Student: What is the target?

Tutor: A cupin domain from Actinomycetes. The site lies along its beta strands and neighboring loops, where a nanobody rests its CDR3 loop.

Student: Here is the target: MGRRISGGNSLEIWRLRLPPNTSVEGVPHAPGTNEHLLVAAGRLTAGPTNDPRELAAGDLLAFAGDAPHTYRTTKTAADVTVVIASPVQT

And the starting nanobody: QVQLVESGGGSAQPGGSLRLSCAVSGSISDVLALGWFRQAPGKQRELVARIRTSDGSTNYADSVKGRFTISRDNGWNTVYLQSNSLKPEDSAVYYCNVKSRLPPGGSRIHYWGQGTQVTVSS

Predicted starting complex, target first:
Amino acid sequence: MGRRISGGNSLEIWRLRLPPNTSVEGVPHAPGTNEHLLVAAGRLTAGPTNDPRELAAGDLLAFAGDAPHTYRTTKTAADVTVVIASPVQT
Amino acid sequence: QVQLVESGGGSAQPGGSLRLSCAVSGSISDVLALGWFRQAPGKQRELVARIRTSDGSTNYADSVKGRFTISRDNGWNTVYLQSNSLKPEDSAVYYCNVKSRLPPGGSRIHYWGQGTQVTVSS
Repeated sequence: MGRRISGGNSLEIWRLRLPPNTSVEGVPHAPGTNEHLLVAAGRLTAGPTNDPRELAAGDLLAFAGDAPHTYRTTKTAADVTVVIASPVQT
Repeated sequence: QVQLVESGGGSAQPGGSLRLSCAVSGSISDVLALGWFRQAPGKQRELVARIRTSDGSTNYADSVKGRFTISRDNGWNTVYLQSNSLKPEDSAVYYCNVKSRLPPGGSRIHYWGQGTQVTVSS
């Protein structure tokens, strides 16, 4: 995980390797948080819990990270980079 | 590499019993719970039984209370489901599940097995 503060936001960068047959319950982040998910390899379904999207290598998905969200693999593993941009509060 | 392998499924008569086993291999940090879910055709996957690693407490779906018992070995490498007094409604694919902590935002990650079929004749 790498973290940087830029332009009034805190940025967290995660590299996740999800095995096949894996699901993630994403807990909502702080209000105003945006989440970007770049698929480096494999396939997965990801996004808001009520509107997830199928993604493949090279795809980028951006969604509101302050609501329930999910990642899910089935037959193949997936290698993803997740950028979580949260507003900085004083 | 994490793997969950179920065994012990098959056919049973109403009132019969099956013992399901799940072998868990690979390194999983911060395991919170182990359990069993099931899914019948055309239905959503539902919790059957869960056991927490913190205190060993269990939770059962109402539909199986008093009939099914979850247990585990000393190393938490194997989890069992003793399924008694089986009914046709228990027919489903049964999935082993391991729940652990995922660092970003307190999220939870679920590892699933491939499933084992349980069929109770009507």

Tutor: Structures and binding changes alike come from computer modelling, not measurement. Numbering is sequential along each chain. The binder residues we discuss are numbered 99 and up; lower numbers belong to the target.

Student: The first round tries Arg108→Lys. The arginine forms a backbone-to-backbone hydrogen bond with the target's Glu25.

Tutor: The predicted effect is neutral, so the starting design remains the current lead. Lysine keeps that bond, which needs no particular side chain.

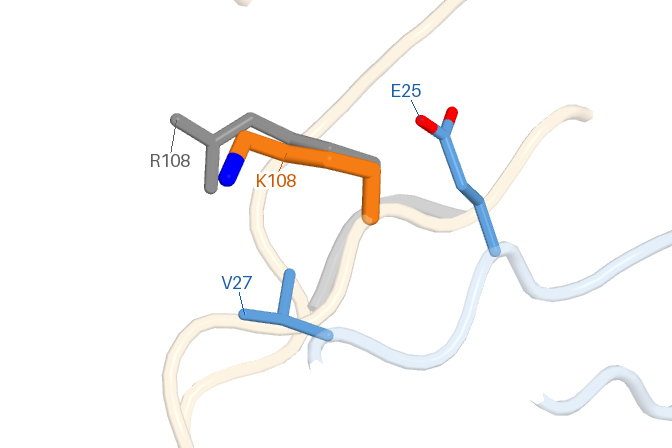
Arg108→Lys near Glu25 and Val27, with the old side chain gray, the new one orange and target residues blue. Each close-up shows one of several predicted models, with close polar atoms joined by dashes; the text counts only contacts that most of the models share.

Student: What about His110→Asn? Histidine bonds to Ser23 through the backbone, and both touches and hydrogen-bonds to Glu25.

Tutor: Predicted binding is essentially unchanged, and histidine stays. Asparagine keeps the Ser23 bond but loses Glu25, while the binder's Trp112 loses Thr22. Those lost contacts seem dispensable here.

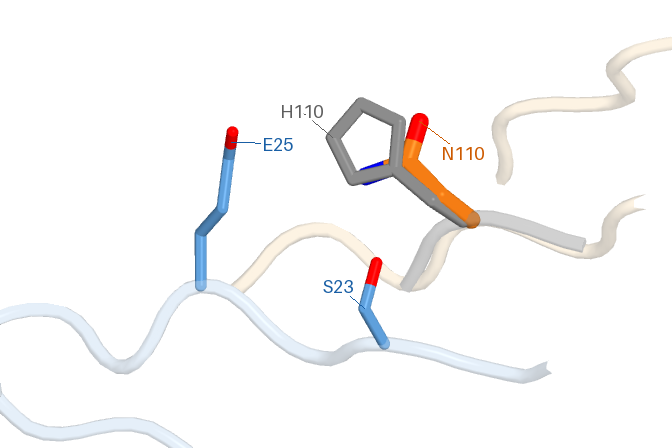
His110→Asn beside the target's Ser23 and Glu25.

Student: Next come Ser107→Met and Tyr111→Gln together. Serine hydrogen-bonds to Val27's backbone, and tyrosine rests against Pro19 and Thr22.

Tutor: This design is predicted to bind far worse and is dropped. The model finds no reliable placement for it, and neither replacement can be blamed individually.

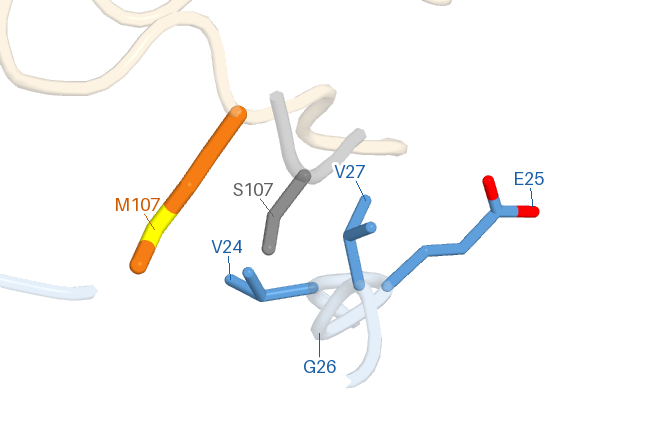
Ser107→Met with target residues Val24 through Val27.

Student: And Pro104→Ile, where proline lies against the target's Trp14?

Tutor: The predicted effect is positive, making this the current lead. Isoleucine keeps Trp14 and also reaches Ile84. Its branched hydrocarbon probably covers more of this greasy strand surface.

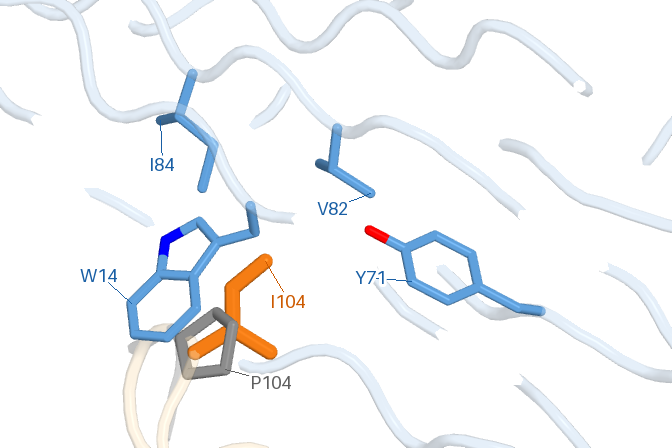
Pro104→Ile amid the target's Trp14, Tyr71, Val82 and Ile84.

Student: How does Ile109→Lys fare? Isoleucine sits against Thr22 and Val24.

Tutor: We expect a much weaker binder, so isoleucine stays. No dependable pose emerges, perhaps because a charged group is poorly suited to covering Val24.

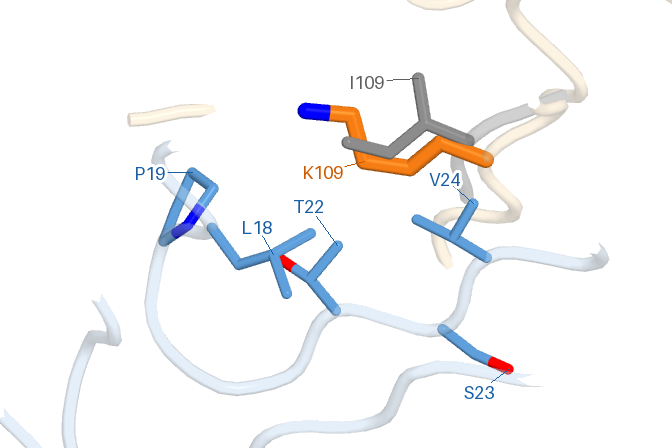
Ile109→Lys near the target's Leu18, Pro19, Thr22, Ser23 and Val24.

Student: Now Ile104→Tyr, replacing the side chain that meets Trp14 and Ile84.

Tutor: It is predicted to bind worse, and isoleucine is retained. Tyrosine keeps both contacts, adds Leu16 and hydrogen-bonds to Tyr71. The contacts don't explain the decline, though a flat ring may fit less comfortably.

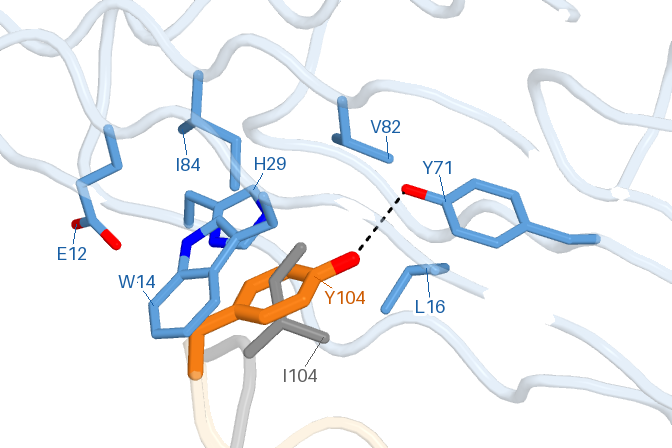
Ile104→Tyr with the target's Trp14, Leu16, Tyr71 and Ile84 among the residues drawn.

Student: This round pairs Leu102→Phe with Ser107→Tyr. In the current lead, leucine touches Leu16 and Val24, while serine only grazes Val24 through Val27.

Tutor: The pair is expected to give a stronger binder and becomes the current lead. Phe102 keeps leucine's partners, and the binder's Pro103 gains Leu16. Tyr107 lies against Val24 through Val27, His29, His69 and Tyr71, and hydrogen-bonds to His29, Glu35 and His69. It plausibly fills a pocket with a polar end, but this round cannot divide the credit.

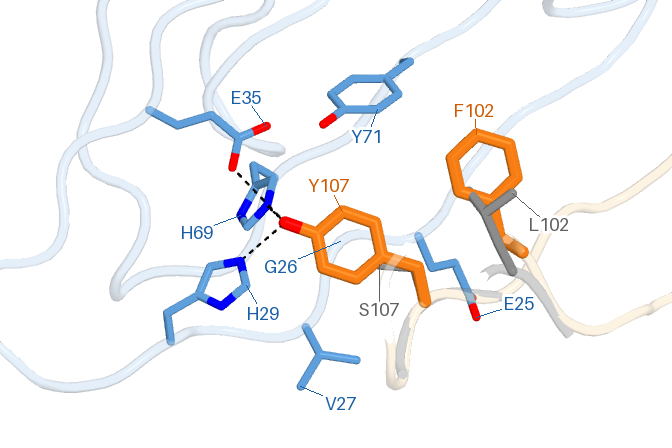
Ser107→Tyr and Leu102→Phe, with target residues including His29, Glu35, His69 and Tyr71.

Student: What of Tyr107→Phe? That removes the hydroxyl from the residue bonding to His29, Glu35 and His69.

Tutor: The predicted effect is strongly negative, and tyrosine stays. The model cannot settle on a pose. A bare ring may crowd those polar groups while offering them no hydrogen-bonding partner.

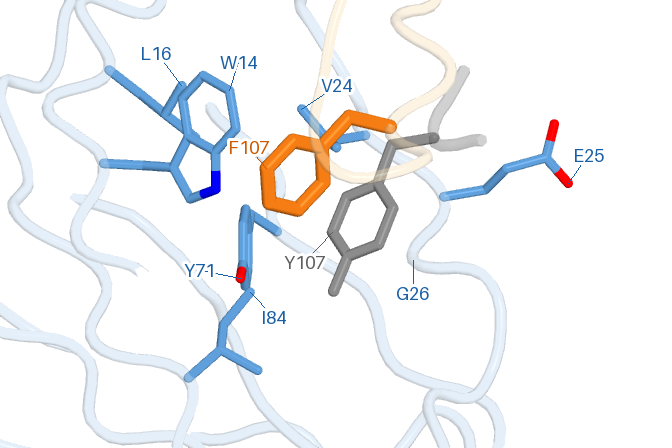
Tyr107→Phe, with target residues including Val24, Glu25, Gly26 and Tyr71.

Student: Then Phe102→Arg, where the ring contacts Leu16 and Val24?

Tutor: Arginine is predicted to bind much worse and is discarded. Again there is no trustworthy pose. Burying a charge against these nonpolar side chains is probably costly.

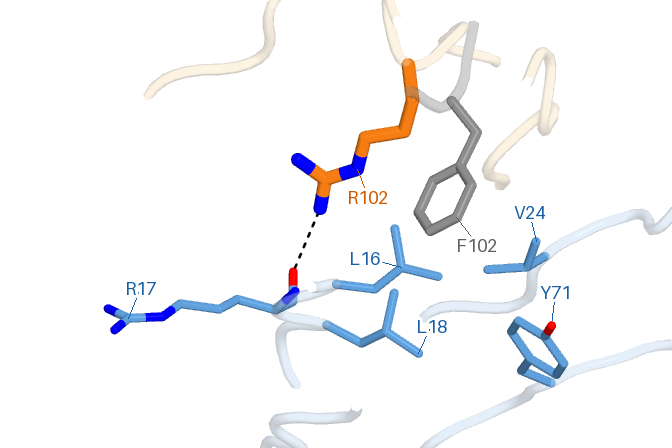
Phe102→Arg near the target's Leu16, Arg17, Leu18, Val24 and Tyr71.

Student: Lys99→Tyr changes a residue with no consistent target contact. What happens?

Tutor: The design is predicted to bind better and takes over as the current lead. Tyr99 hydrogen-bonds to Glu25, probably because its rigid ring holds the hydroxyl within reach more steadily than flexible lysine holds its amine.

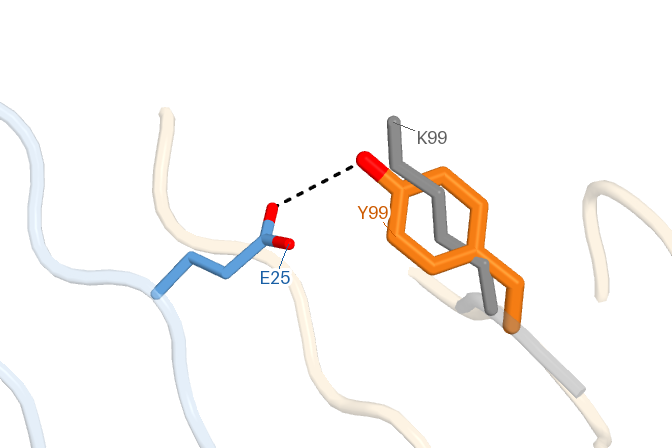
Lys99→Tyr beside the target's Glu25.

Student: Next is Ile104→Trp. Isoleucine now touches Trp14, Leu16 and Ile84.

Tutor: A far weaker binder is expected, so isoleucine remains. Tryptophan keeps only Trp14. Although Tyr107 gains a hydrogen bond to Tyr71, Phe102 loses Leu18, Val24 and Tyr71, which it touches in the current lead. The bulky ring seems to dislodge its neighbor.

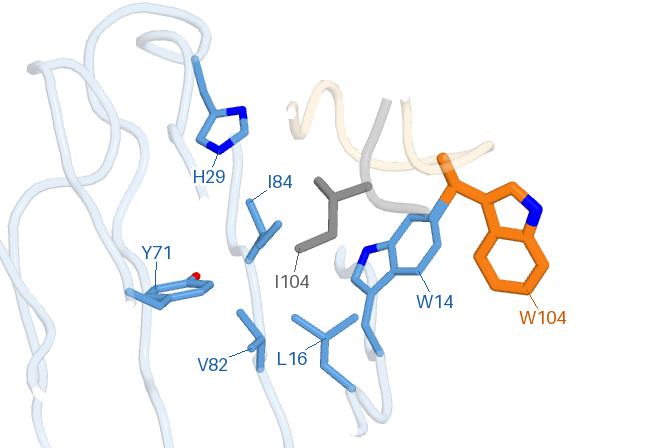
Ile104→Trp amid the target's Trp14, Leu16, His29, Tyr71, Val82 and Ile84.

Student: And Tyr107→Ala, at the residue reaching from Val24 to His29, Glu35 and His69?

Tutor: The predicted effect is negative, and tyrosine is kept. Alanine merely brushes Val24 through Val27, and Pro103 loses Leu16. The setback is milder than with phenylalanine, suggesting that a vacant pocket costs less than a ring lacking its hydroxyl.

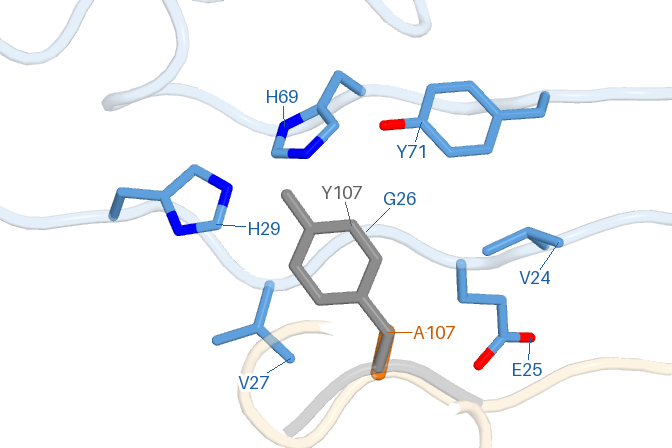
Tyr107→Ala with the target's Val24 through Val27, His29, His69 and Tyr71.

Student: Now Phe102→Leu with Tyr107→Ser, restoring both starting residues. Phenylalanine touches Leu16, Leu18, Val24 and Tyr71, and tyrosine occupies the pocket by His29 and His69.

Tutor: Together they are predicted to bind far worse, so both rings stay. Leucine holds only Val24, and serine skims the pocket's edge. Pro103 loses Leu16 and Trp112 loses Thr22. New contacts, including Ile104 with Val82, apparently fail to compensate. The drop exceeds alanine's at 107, hinting that Phe102 also contributes, without isolating it.

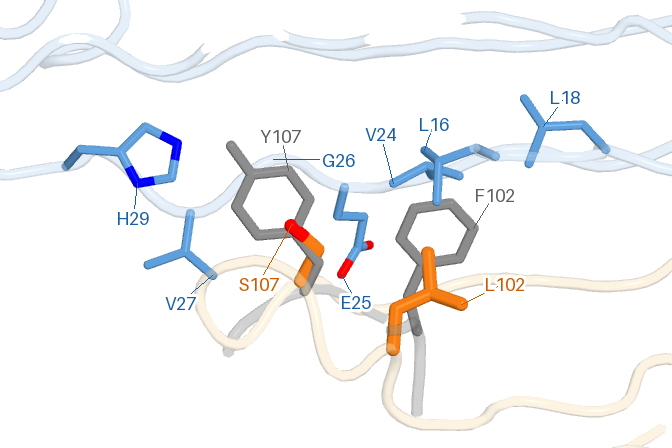
Tyr107→Ser and Phe102→Leu, with the target's Leu16, Leu18, Val24 through Val27, and His29.

Student: What about Gly106→Met? Glycine has only a glancing contact with Val27.

Tutor: Its predicted effect is sharply negative, and glycine remains. Methionine likewise just grazes Val27, so contacts offer no explanation. The loop may need a backbone shape that glycine adopts more easily.

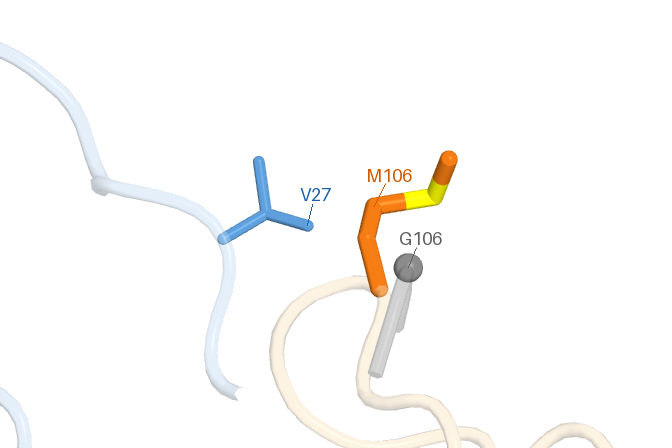
Gly106→Met beside the target's Val27.

Student: How does Ile104→Ser go, given isoleucine's contacts with Trp14, Leu16 and Ile84?

Tutor: It is expected to be a much weaker binder and is set aside. Serine touches only Trp14, Tyr99 loses its Glu25 bond, and Phe102 loses Val24 and Tyr71. A small polar residue probably anchors the loop poorly on this nonpolar patch.

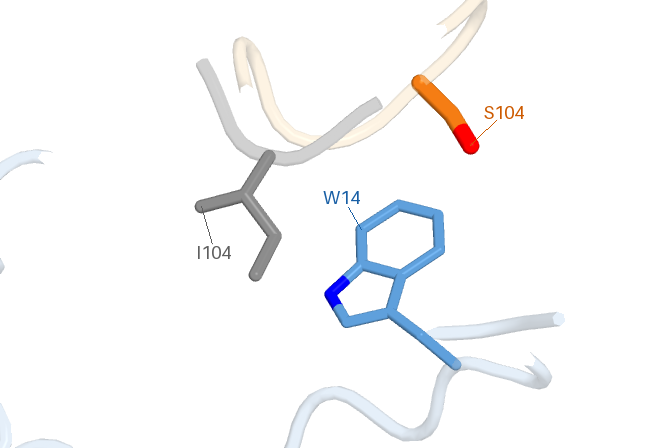
Ile104→Ser near the target's Trp14, with the old binder overlaid on the new pose.

Student: And Phe102→Lys, replacing the ring against Leu16, Leu18, Val24 and Tyr71?

Tutor: Lysine is predicted to bind far worse, so phenylalanine stays. It makes no lasting contact. Pro103 loses Trp14 and Leu16, while Ile104 loses Leu16 and picks up the target's Met1. As with arginine, charge seems unwelcome here.

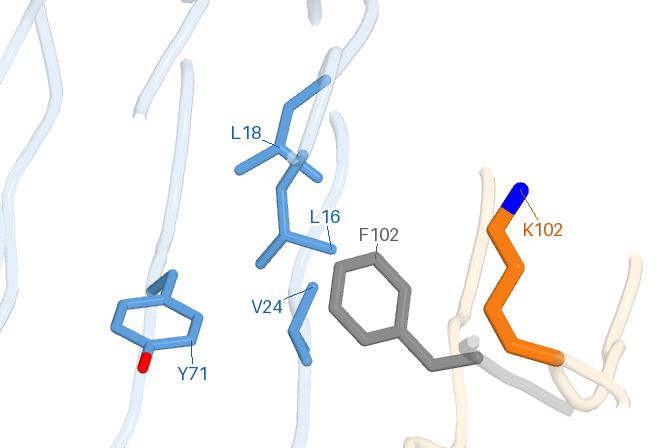
Phe102→Lys near the target's Leu16, Leu18, Val24 and Tyr71.

Student: What about Ile104→Leu, an isomer of the residue touching Trp14, Leu16 and Ile84?

Tutor: The predicted effect is negative, leaving the current lead in place. Leucine keeps Trp14 and Leu16 but trades Ile84 for Tyr71. Since the sizes match, the position of the branch likely matters.

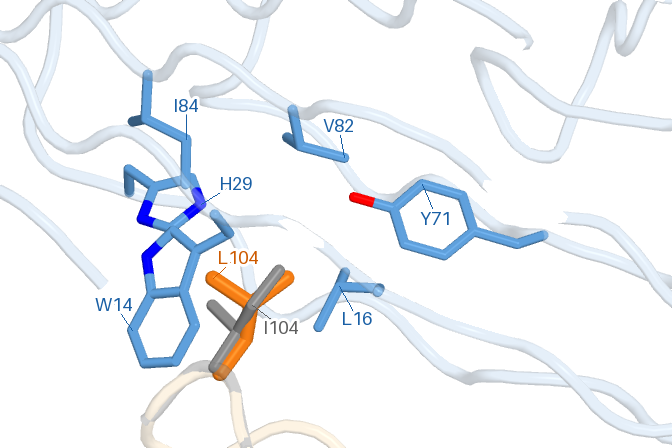
Ile104→Leu amid the target's Trp14, Leu16, His29, Tyr71, Val82 and Ile84.

Student: Which design is best overall?

Tutor: The one carrying Lys99→Tyr, Leu102→Phe, Pro104→Ile and Ser107→Tyr. It is predicted to bind far better than the start, with a confidently modelled interface.

Its sequence is: QVQLVESGGGSAQPGGSLRLSCAVSGSISDVLALGWFRQAPGKQRELVARIRTSDGSTNYADSVKGRFTISRDNGWNTVYLQSNSLKPEDSAVYYCNVYSRFPIGGYRIHYWGQGTQVTVSS

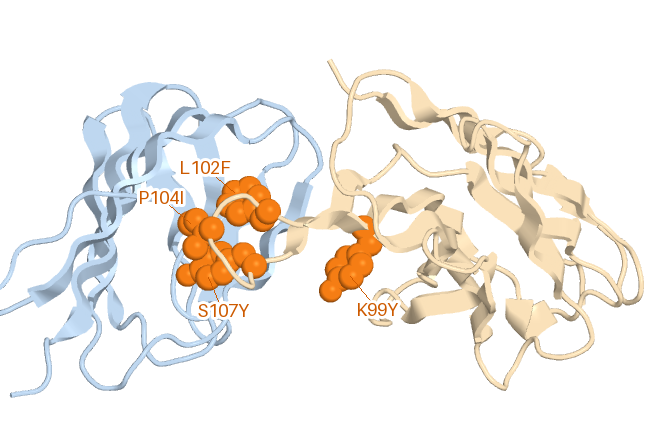
The whole final complex, with the target pale blue, the binder pale orange and side chains that differ from the start as orange spheres.

Student: So what does this target want from a binder?

Tutor: The predictions favor nonpolar side chains against its greasy strands: phenylalanine at 102 on Leu16, Leu18, Val24 and Tyr71, isoleucine at 104 on Trp14, Leu16 and Ile84, and isoleucine at 109 on Thr22 and Val24. They favor tyrosine at 107, bonding to His29, Glu35 and His69, and at 99, bonding to Glu25.

Backbone hydrogen bonds from binder positions 108, 110 and 112 line the target's Asn21 to Glu25 edge, and the conservative replacements tried at 108 and 110 are tolerated. The predictions argue against positive charge at 102 or 109, methionine in place of Gly106, and phenylalanine or alanine at 107. At 104, smaller, larger and differently branched side chains all fall short of isoleucine.